A minibinder against PqqD

The target was coenzyme PQQ synthesis protein D (PqqD) from Cyanophyceae. Its binding site comprised an exposed strand edge, the neighbouring sheet surface and a largely hydrophobic groove between helices.

Target sequence: MISDNSLIVAKKEQVSSALAGEAVILNLESGVYYGLNPVGASIWNLIQKSTSVREIRDAILEEYNVDFDQCDRDVKALLEQLQDQGMIEVQHETAA

Starting binder, 79 residues: SLSEAERKAIKKAVHYLMRGLGIFSEHRDKLMFMIKYTDEELLEELEDFAEYLKEQGAPEEIYNAVMTAIEILKKYLAQ

Structure prediction before any mutation:
């Protein structure tokens, strides 16, 4: 369901990333804590504003020297996990 | 319920706890990992961590952040 043109924005749950670029998020309804490694925290920071999946993937590819297919799968998998946990809003852009 | 400032204090302390226990190092190859604490489990872990920080002579700022979260949780659980 999430595609390259989907717009992603985090719901208003904020965490500090001052500790070595990592992040912690609390889901208040489930009592679950989420820890994000530096790459995951970078994605989380990007989606504090509405950001397309393509922009997220391209930013991570630029910052980390990683394989495109691996990055694409990992970014989309993380976003789907965040969506399943109710931590993001997803808007699908209509094709022009 | 907990205020925005109280939730920030708890999240900060949990972040220190997870680093102190080596949890981020253990999961370094994962973008995201999940841990569930009951409120009582979290309080117990933070109390143990505070004792560890004191014994290690950790920076006062870190110790105080953990103690702040402990006090918030104790008050919350007493309700």
């Amino acid at each position: 369901m999430i595609s390259d043109n989907s717009l992603i924005v985090a719901k208003k749950e904020q965490v500090s990333s001052a500790l070595a670029g990592e992040a912690v998020i609390l889901n208040l309804e489930s009592g679950v804590y989420y820890g994000l490694n530096p790459v995951g925290a970078s994605i989380w920071n990007l989606i504090q504003k509405s950001t397309s999946v393509r922009e997220i993937r391209d930013a991570i590819l630029e910052e980390y020297n990683v394989d495109f297919d691996q990055c694409d799968r990992d970014v989309k998998a993380l976003l789907e996990q965040l969506q399943d946990q109710g931590m993001i809003e997803v808007q699908h852009e209509t094709a022009a | 319920s907990l205020s925005e400032a109280e939730r920030k204090a708890i999240k900060k302390a949990v972040h220190y706890l997870m680093r102190g226990l080596g949890i981020f190092s253990e999961h370094r190859d994962k973008l995201m990992f999940m841990i569930k604490y009951t409120d009582e489990e979290l309080l117990e872990e933070l109390e143990d961590f505070a004792e560890y920080l004191k014994e290690q002579g950790a920076p006062e700022e870190i110790y105080n952040a953990v103690m702040t979260a402990i006090e918030i949780l104790k008050k919350y659980l007493a309700q």

At the start, the binder laid its first helix across target L19, E22, V24 and Y33, paired a short strand with target Y33 to G35, and reached into the groove with loop residues L31 and M32. All structures and outcomes here were computed rather than measured, and real binding may differ.

1. Checked in silico, M32A/I35V/K36R looked like an upgrade and was carried forward. The pose shifted, moving the backbone pairing of binder position 35 from target Y33 to G35. Binder A32 sat against target V39, while binder M34 took over much of the old M32 site, around target L36, Q81 and L82. The new arginine kept the contact with target V32, added Y34 and hydrogen-bonded to Q85. The new register may have fitted better, but no single mutation could be credited.

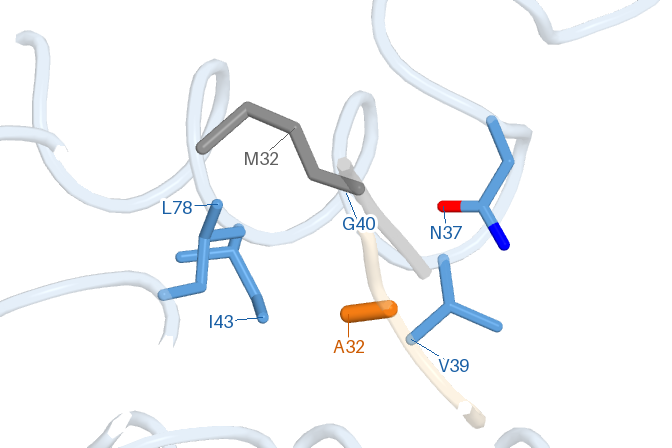
M32A near target V39 and L78, with the old binder laid onto the new pose, the old side chain gray, the new one orange and target residues blue. These views use one predicted model apiece and draw its polar contacts as dashes; some don't hold up in repeat predictions, and the text doesn't count them.

2. The M18W variant was predicted to bind far less tightly than the best design so far. On the first helix, methionine had rested against target G35 and L36, whereas tryptophan met Y34 and G35. The rigid indole was probably too bulky so near the strand pairing.

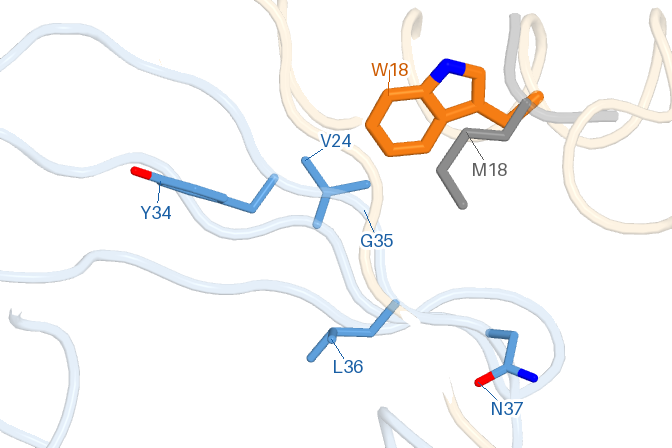
M18W beside target Y34, G35 and L36.

3. Variant R19V/V35I/L42N behaved as a compromised binder in the model. Valine 19 exchanged a salt bridge to target E22 for packing against target L19 and A20, isoleucine kept the strand pairing, and asparagine on the second helix only grazed target Y33. Losing the charge pair or leucine's cover of that ring could explain the decline.

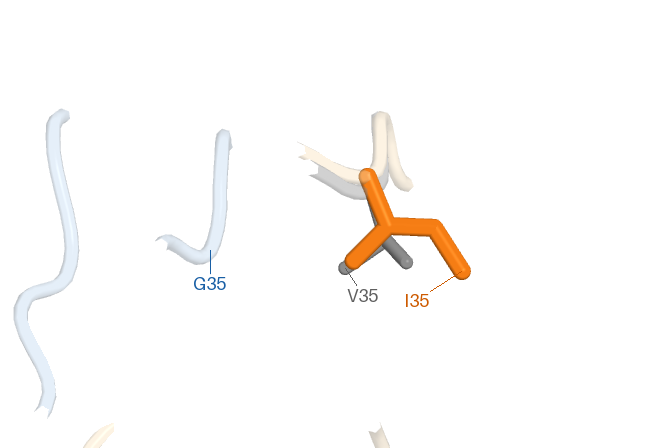
V35I beside target G35.

4. In silico, A32E looked like a large downgrade. The loop alanine had touched target V39, and the variant could not be placed reliably. A carboxylate was probably unwelcome at a greasy groove that also bordered target D74.

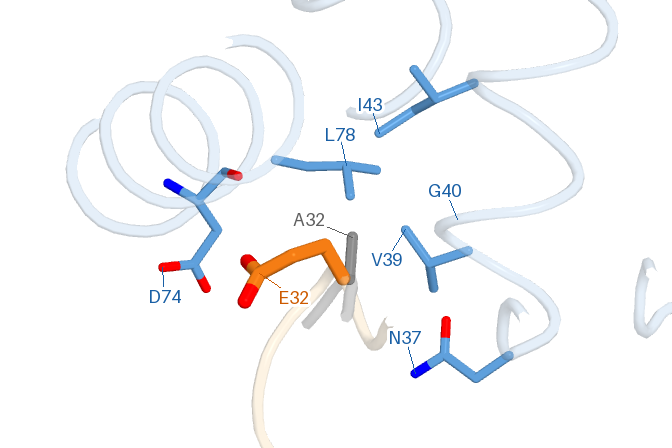
A32E near target V39, I43, D74 and L78.

5. The R7W/I10E/R19K variant was expected to bind less tightly than the best design so far. Tryptophan spread over target V15, S16, V24, L26 and Y33, where arginine had met L26 and L28. However, glutamate replaced a hydrophobic contact against target Y33, and lysine did not keep the salt bridge to target E22. These costs may have outweighed the broader packing.

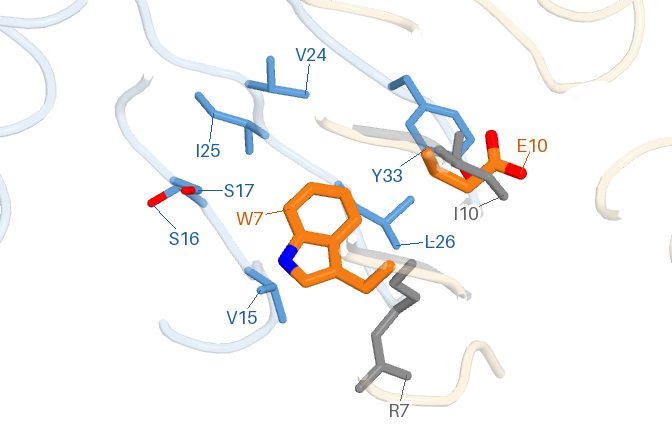
R7W and I10E near target V15, V24, L26 and Y33.

6. Variant L31D was modelled as a severely compromised binder. Leucine had nestled among target V39, V66, C71 and D74, and with aspartate no dependable complex emerged. Burying a negative charge beside another acid was the likely problem.

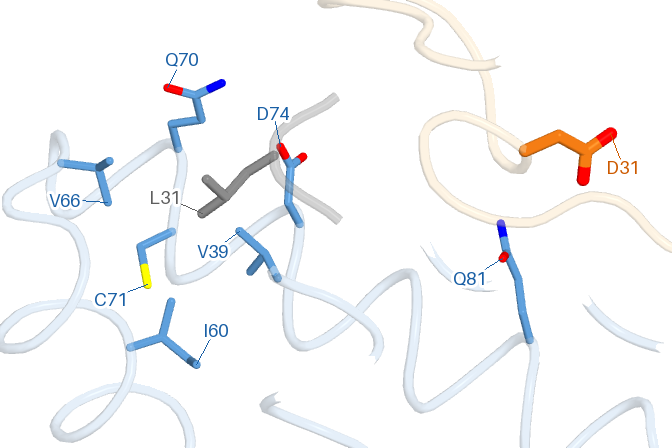
L31D, overlaid on the earlier pose, near target V39, V66, C71 and D74.

7. Tested computationally, L31F/M34Q looked like a major step down, with no well-defined binding mode. Phenylalanine may have been too large for the leucine site, while glutamine put a polar amide where methionine had contacted target Y34, L36, Q81, L82 and M87. Either could have been responsible.

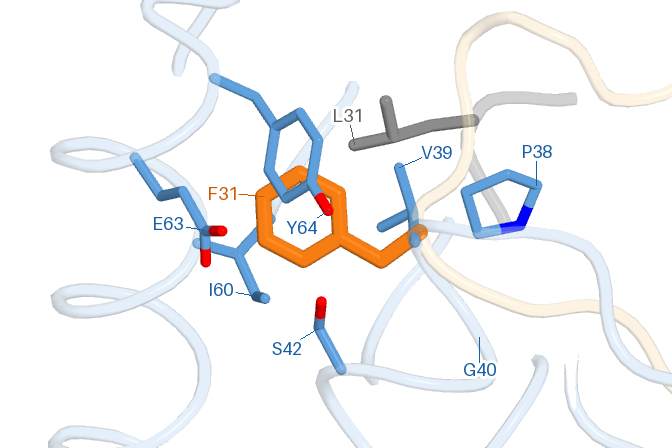
L31F, overlaid on the earlier pose, near target P38, V39, I60 and Y64.

8. The V35A/Y37Q/D39E variant was predicted to bind much more weakly, and its position was uncertain. Binder V35 and Y37 had paired with the backbone of target G35 and Y33, while binder D39 only brushed target G31. Alanine and glutamine favor strands less than valine and tyrosine do, so the pairing may have been destabilized.

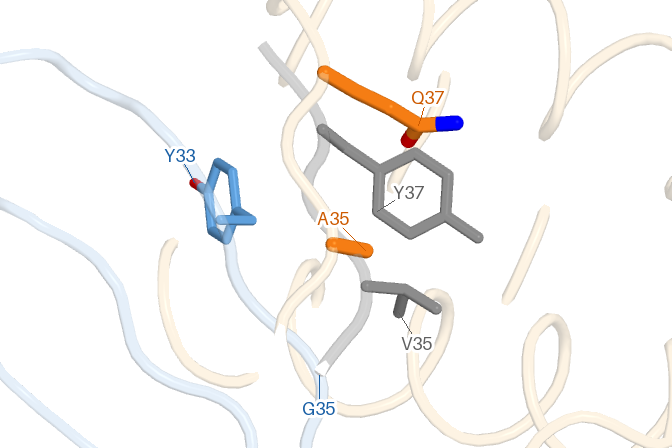
V35A and Y37Q, overlaid on the earlier pose, beside target Y33 and G35.

9. Variant M18V behaved as an improved binder in the prediction and became the best design so far. Valine kept the contact with target G35 and traded target L36 for N37, while binder D29 gained a backbone hydrogen bond to target Q70. Together with M18W, this suggested that a compact side chain suited the space between helix and target strand.

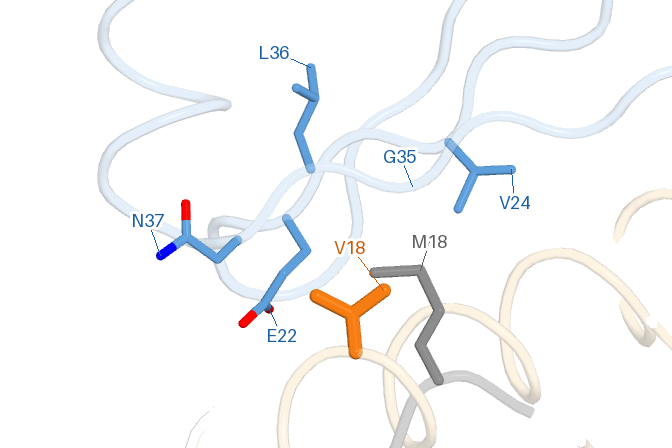
M18V beside target G35, L36 and N37.

10. In silico, H15L/L31P/A32M looked like a steep downgrade and gave no trustworthy placement. The histidine had hydrogen-bonded to target E22 and the backbone of target L19, which a leucine side chain cannot do. Proline may also have distorted the loop, and methionine may have crowded target V39.

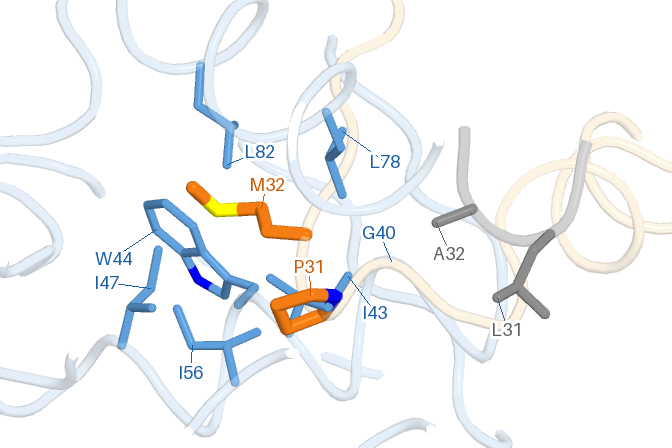
L31P and A32M, overlaid on the earlier pose, near target I43, W44 and L78.

11. The V18D/K30Y/R36Q variant was expected to bind far less tightly, and its docking was unresolved. Aspartate put a charge where valine had fitted against target G35 and N37, and glutamine replaced the arginine that reached target Q85. Both seemed likelier causes than the change at binder K30, which had been peripheral.

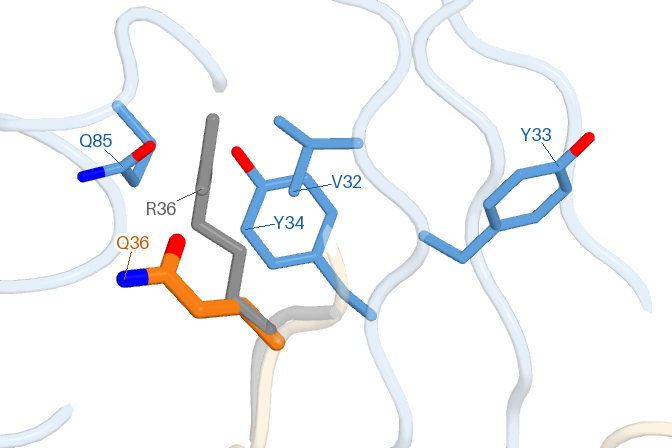
R36Q near target V32, Y34 and Q85.

12. Variant Y37R was modelled as a badly compromised binder with no reliable orientation. The tyrosine had paired with target Y33 through its backbone, which arginine could also do, so the contacts did not explain the loss. The ring may have helped hold the binder's strand in shape.

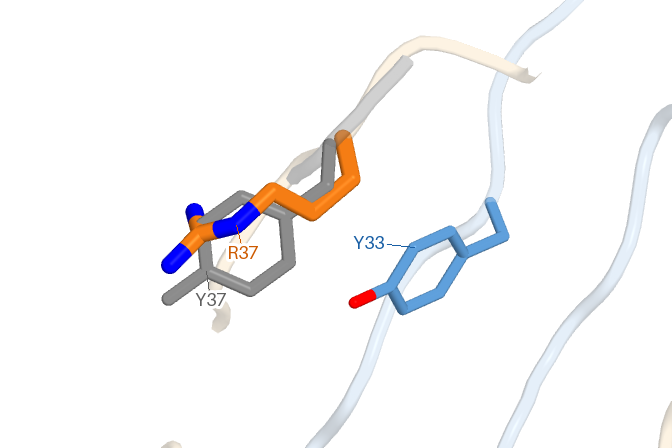
Y37R beside target Y33.

13. Checked computationally, F33N/R36Q looked like a large downgrade. Asparagine preserved the loop's backbone bonding to target N37, but glutamine lost target V32 and Q85, retaining only Y34. Binder V18 also lost its packing. The arginine's reach probably mattered, although removal of the phenyl ring could have contributed.

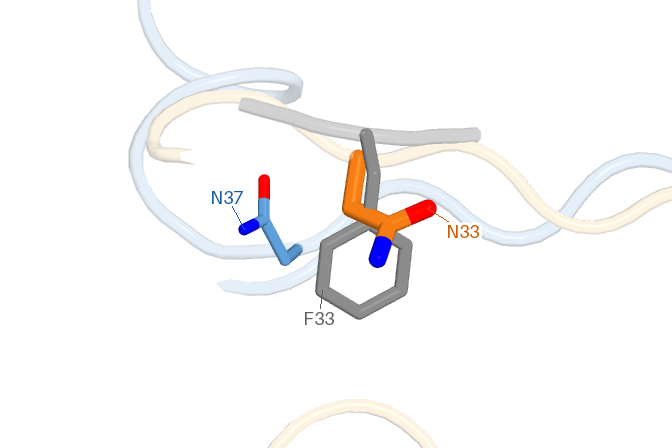
F33N beside target N37.

14. The F33Y variant was predicted to bind less tightly than the best design so far. Backbone bonding and packing with target N37 persisted, so the contacts offered no explanation. Both replacements tried here were more polar than phenylalanine, hinting at a preference for a nonpolar ring.

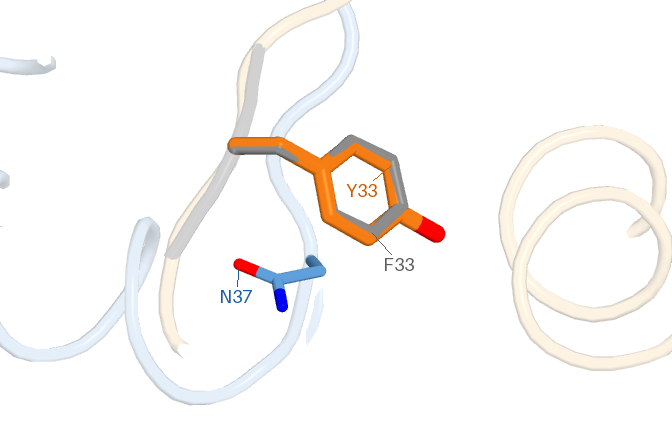
F33Y beside target N37.

15. Variant I10Y/R19Y/L31V behaved as a much poorer binder in the model, which could not settle on a complex. The tyrosines replaced helix residues that had touched target Y33 and E22, respectively. Valine may have been too short to reach target V66 and C71, but the effects could not be separated.

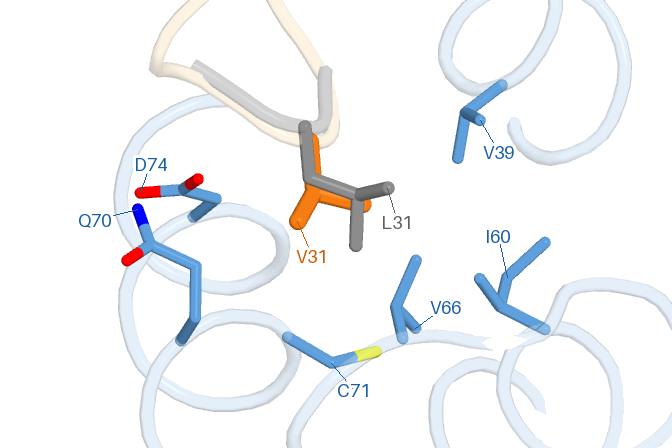
L31V near target V39, V66, C71 and D74.

16. In silico, K30E/V35M looked like an upgrade and was carried forward. Binder position 30 stayed at the margin, and methionine kept the backbone bond to target G35 without valine's packing. Along the helix, binder R7 gained a hydrogen bond to target Y33, binder K11 packed against that ring, and binder H15 bonded to the backbone of target S17. The benefit may therefore have come indirectly, from a better-seated helix.

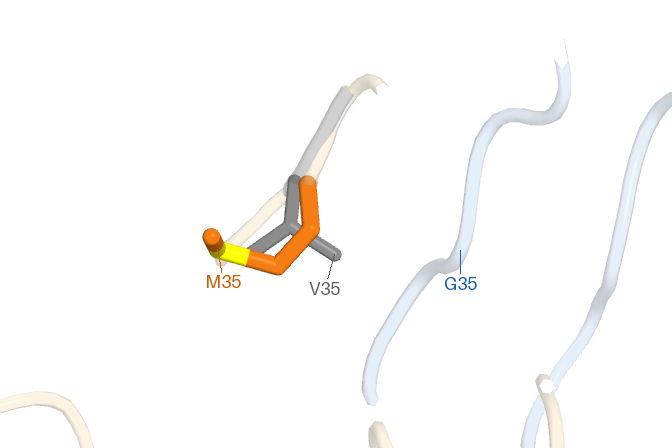
V35M beside target G35.

17. The H15L/L31T/M35H variant was expected to bind far more weakly, with no convincing placement. Leucine could not reproduce the histidine's hydrogen bonds to target S17 and L19, and threonine offered a smaller, more polar group to the pocket at target V39 and V66. Either could account for the result, and the effect of M35H on the strand was unclear.

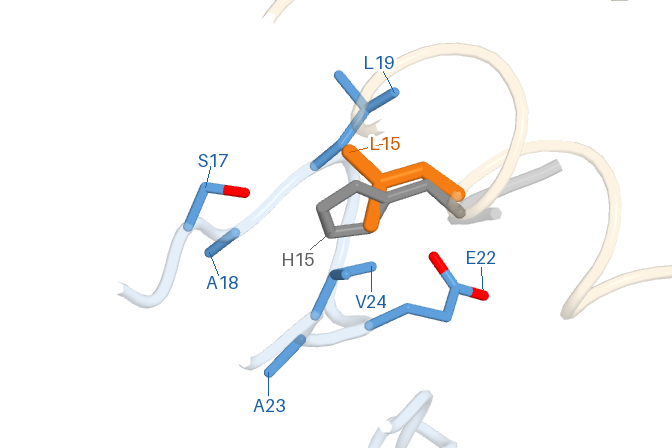
H15L, overlaid on the earlier pose, near target S17, L19, E22 and V24.

18. Variant K11R/L31N/D39L was modelled as a severely compromised binder of uncertain orientation. The lysine had lain against target V24 and Y33, whereas the aspartate scarcely reached the target. Asparagine in the leucine pocket was the most plausible cause, by analogy with L31D, though it was not tested alone.

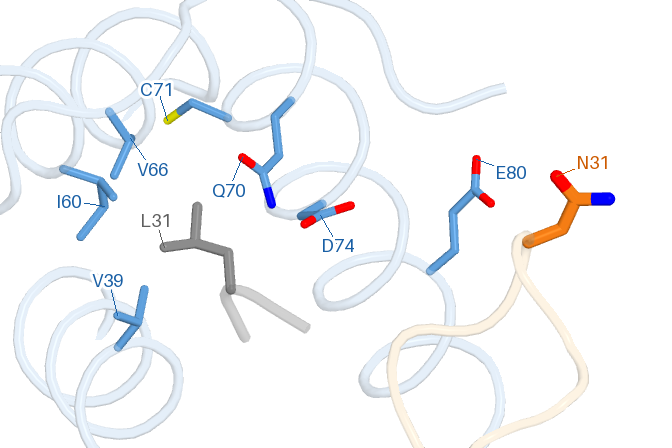
L31N, overlaid on the earlier pose, near target V39, V66, C71 and D74.

The best design overall was variant 16, which carried M18V/K30E/M32A/I35M/K36R relative to the start and was predicted to be a far better binder.

Final sequence: SLSEAERKAIKKAVHYLVRGLGIFSEHRDELAFMMRYTDEELLEELEDFAEYLKEQGAPEEIYNAVMTAIEILKKYLAQ

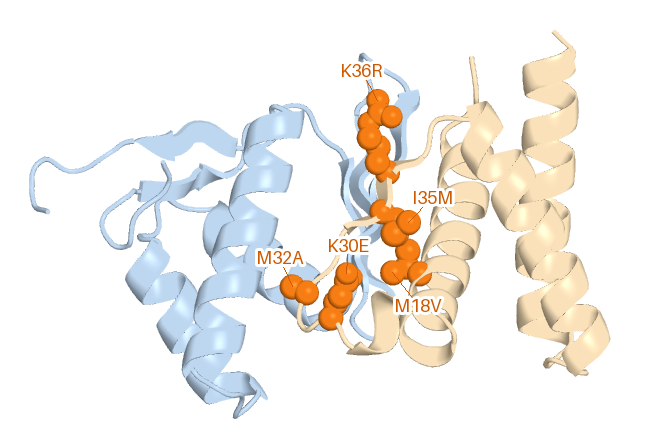
The final complex, with the target pale blue, the binder pale orange and side chains that differ from the start as orange spheres.

The predictions favored a binder whose residues 33, 35 and 37 paired with the backbone of target N37, G35 and Y33. Phenylalanine was preferred at 33 and tyrosine at 37, while 35 accepted valine or methionine. Beside this pairing, binder L31 filled the pocket at target V39, V66 and C71, a small alanine sat at 32, binder M34 covered target L36 and L82, and binder R36 reached target Q85. On the first helix, the favored residues were a hydrogen-bonding histidine at 15, a compact valine at 18 and an arginine at 19 facing target E22. Binder I10 and L42 gave target Y33 hydrophobic cover.

Single mutations argued most directly against acids at binder positions 31 and 32, tryptophan at 18, tyrosine at 33 and arginine at 37. The preferences at other positions rested on combined mutations and were less certain. Every variant that replaced binder L31 was predicted to be far worse.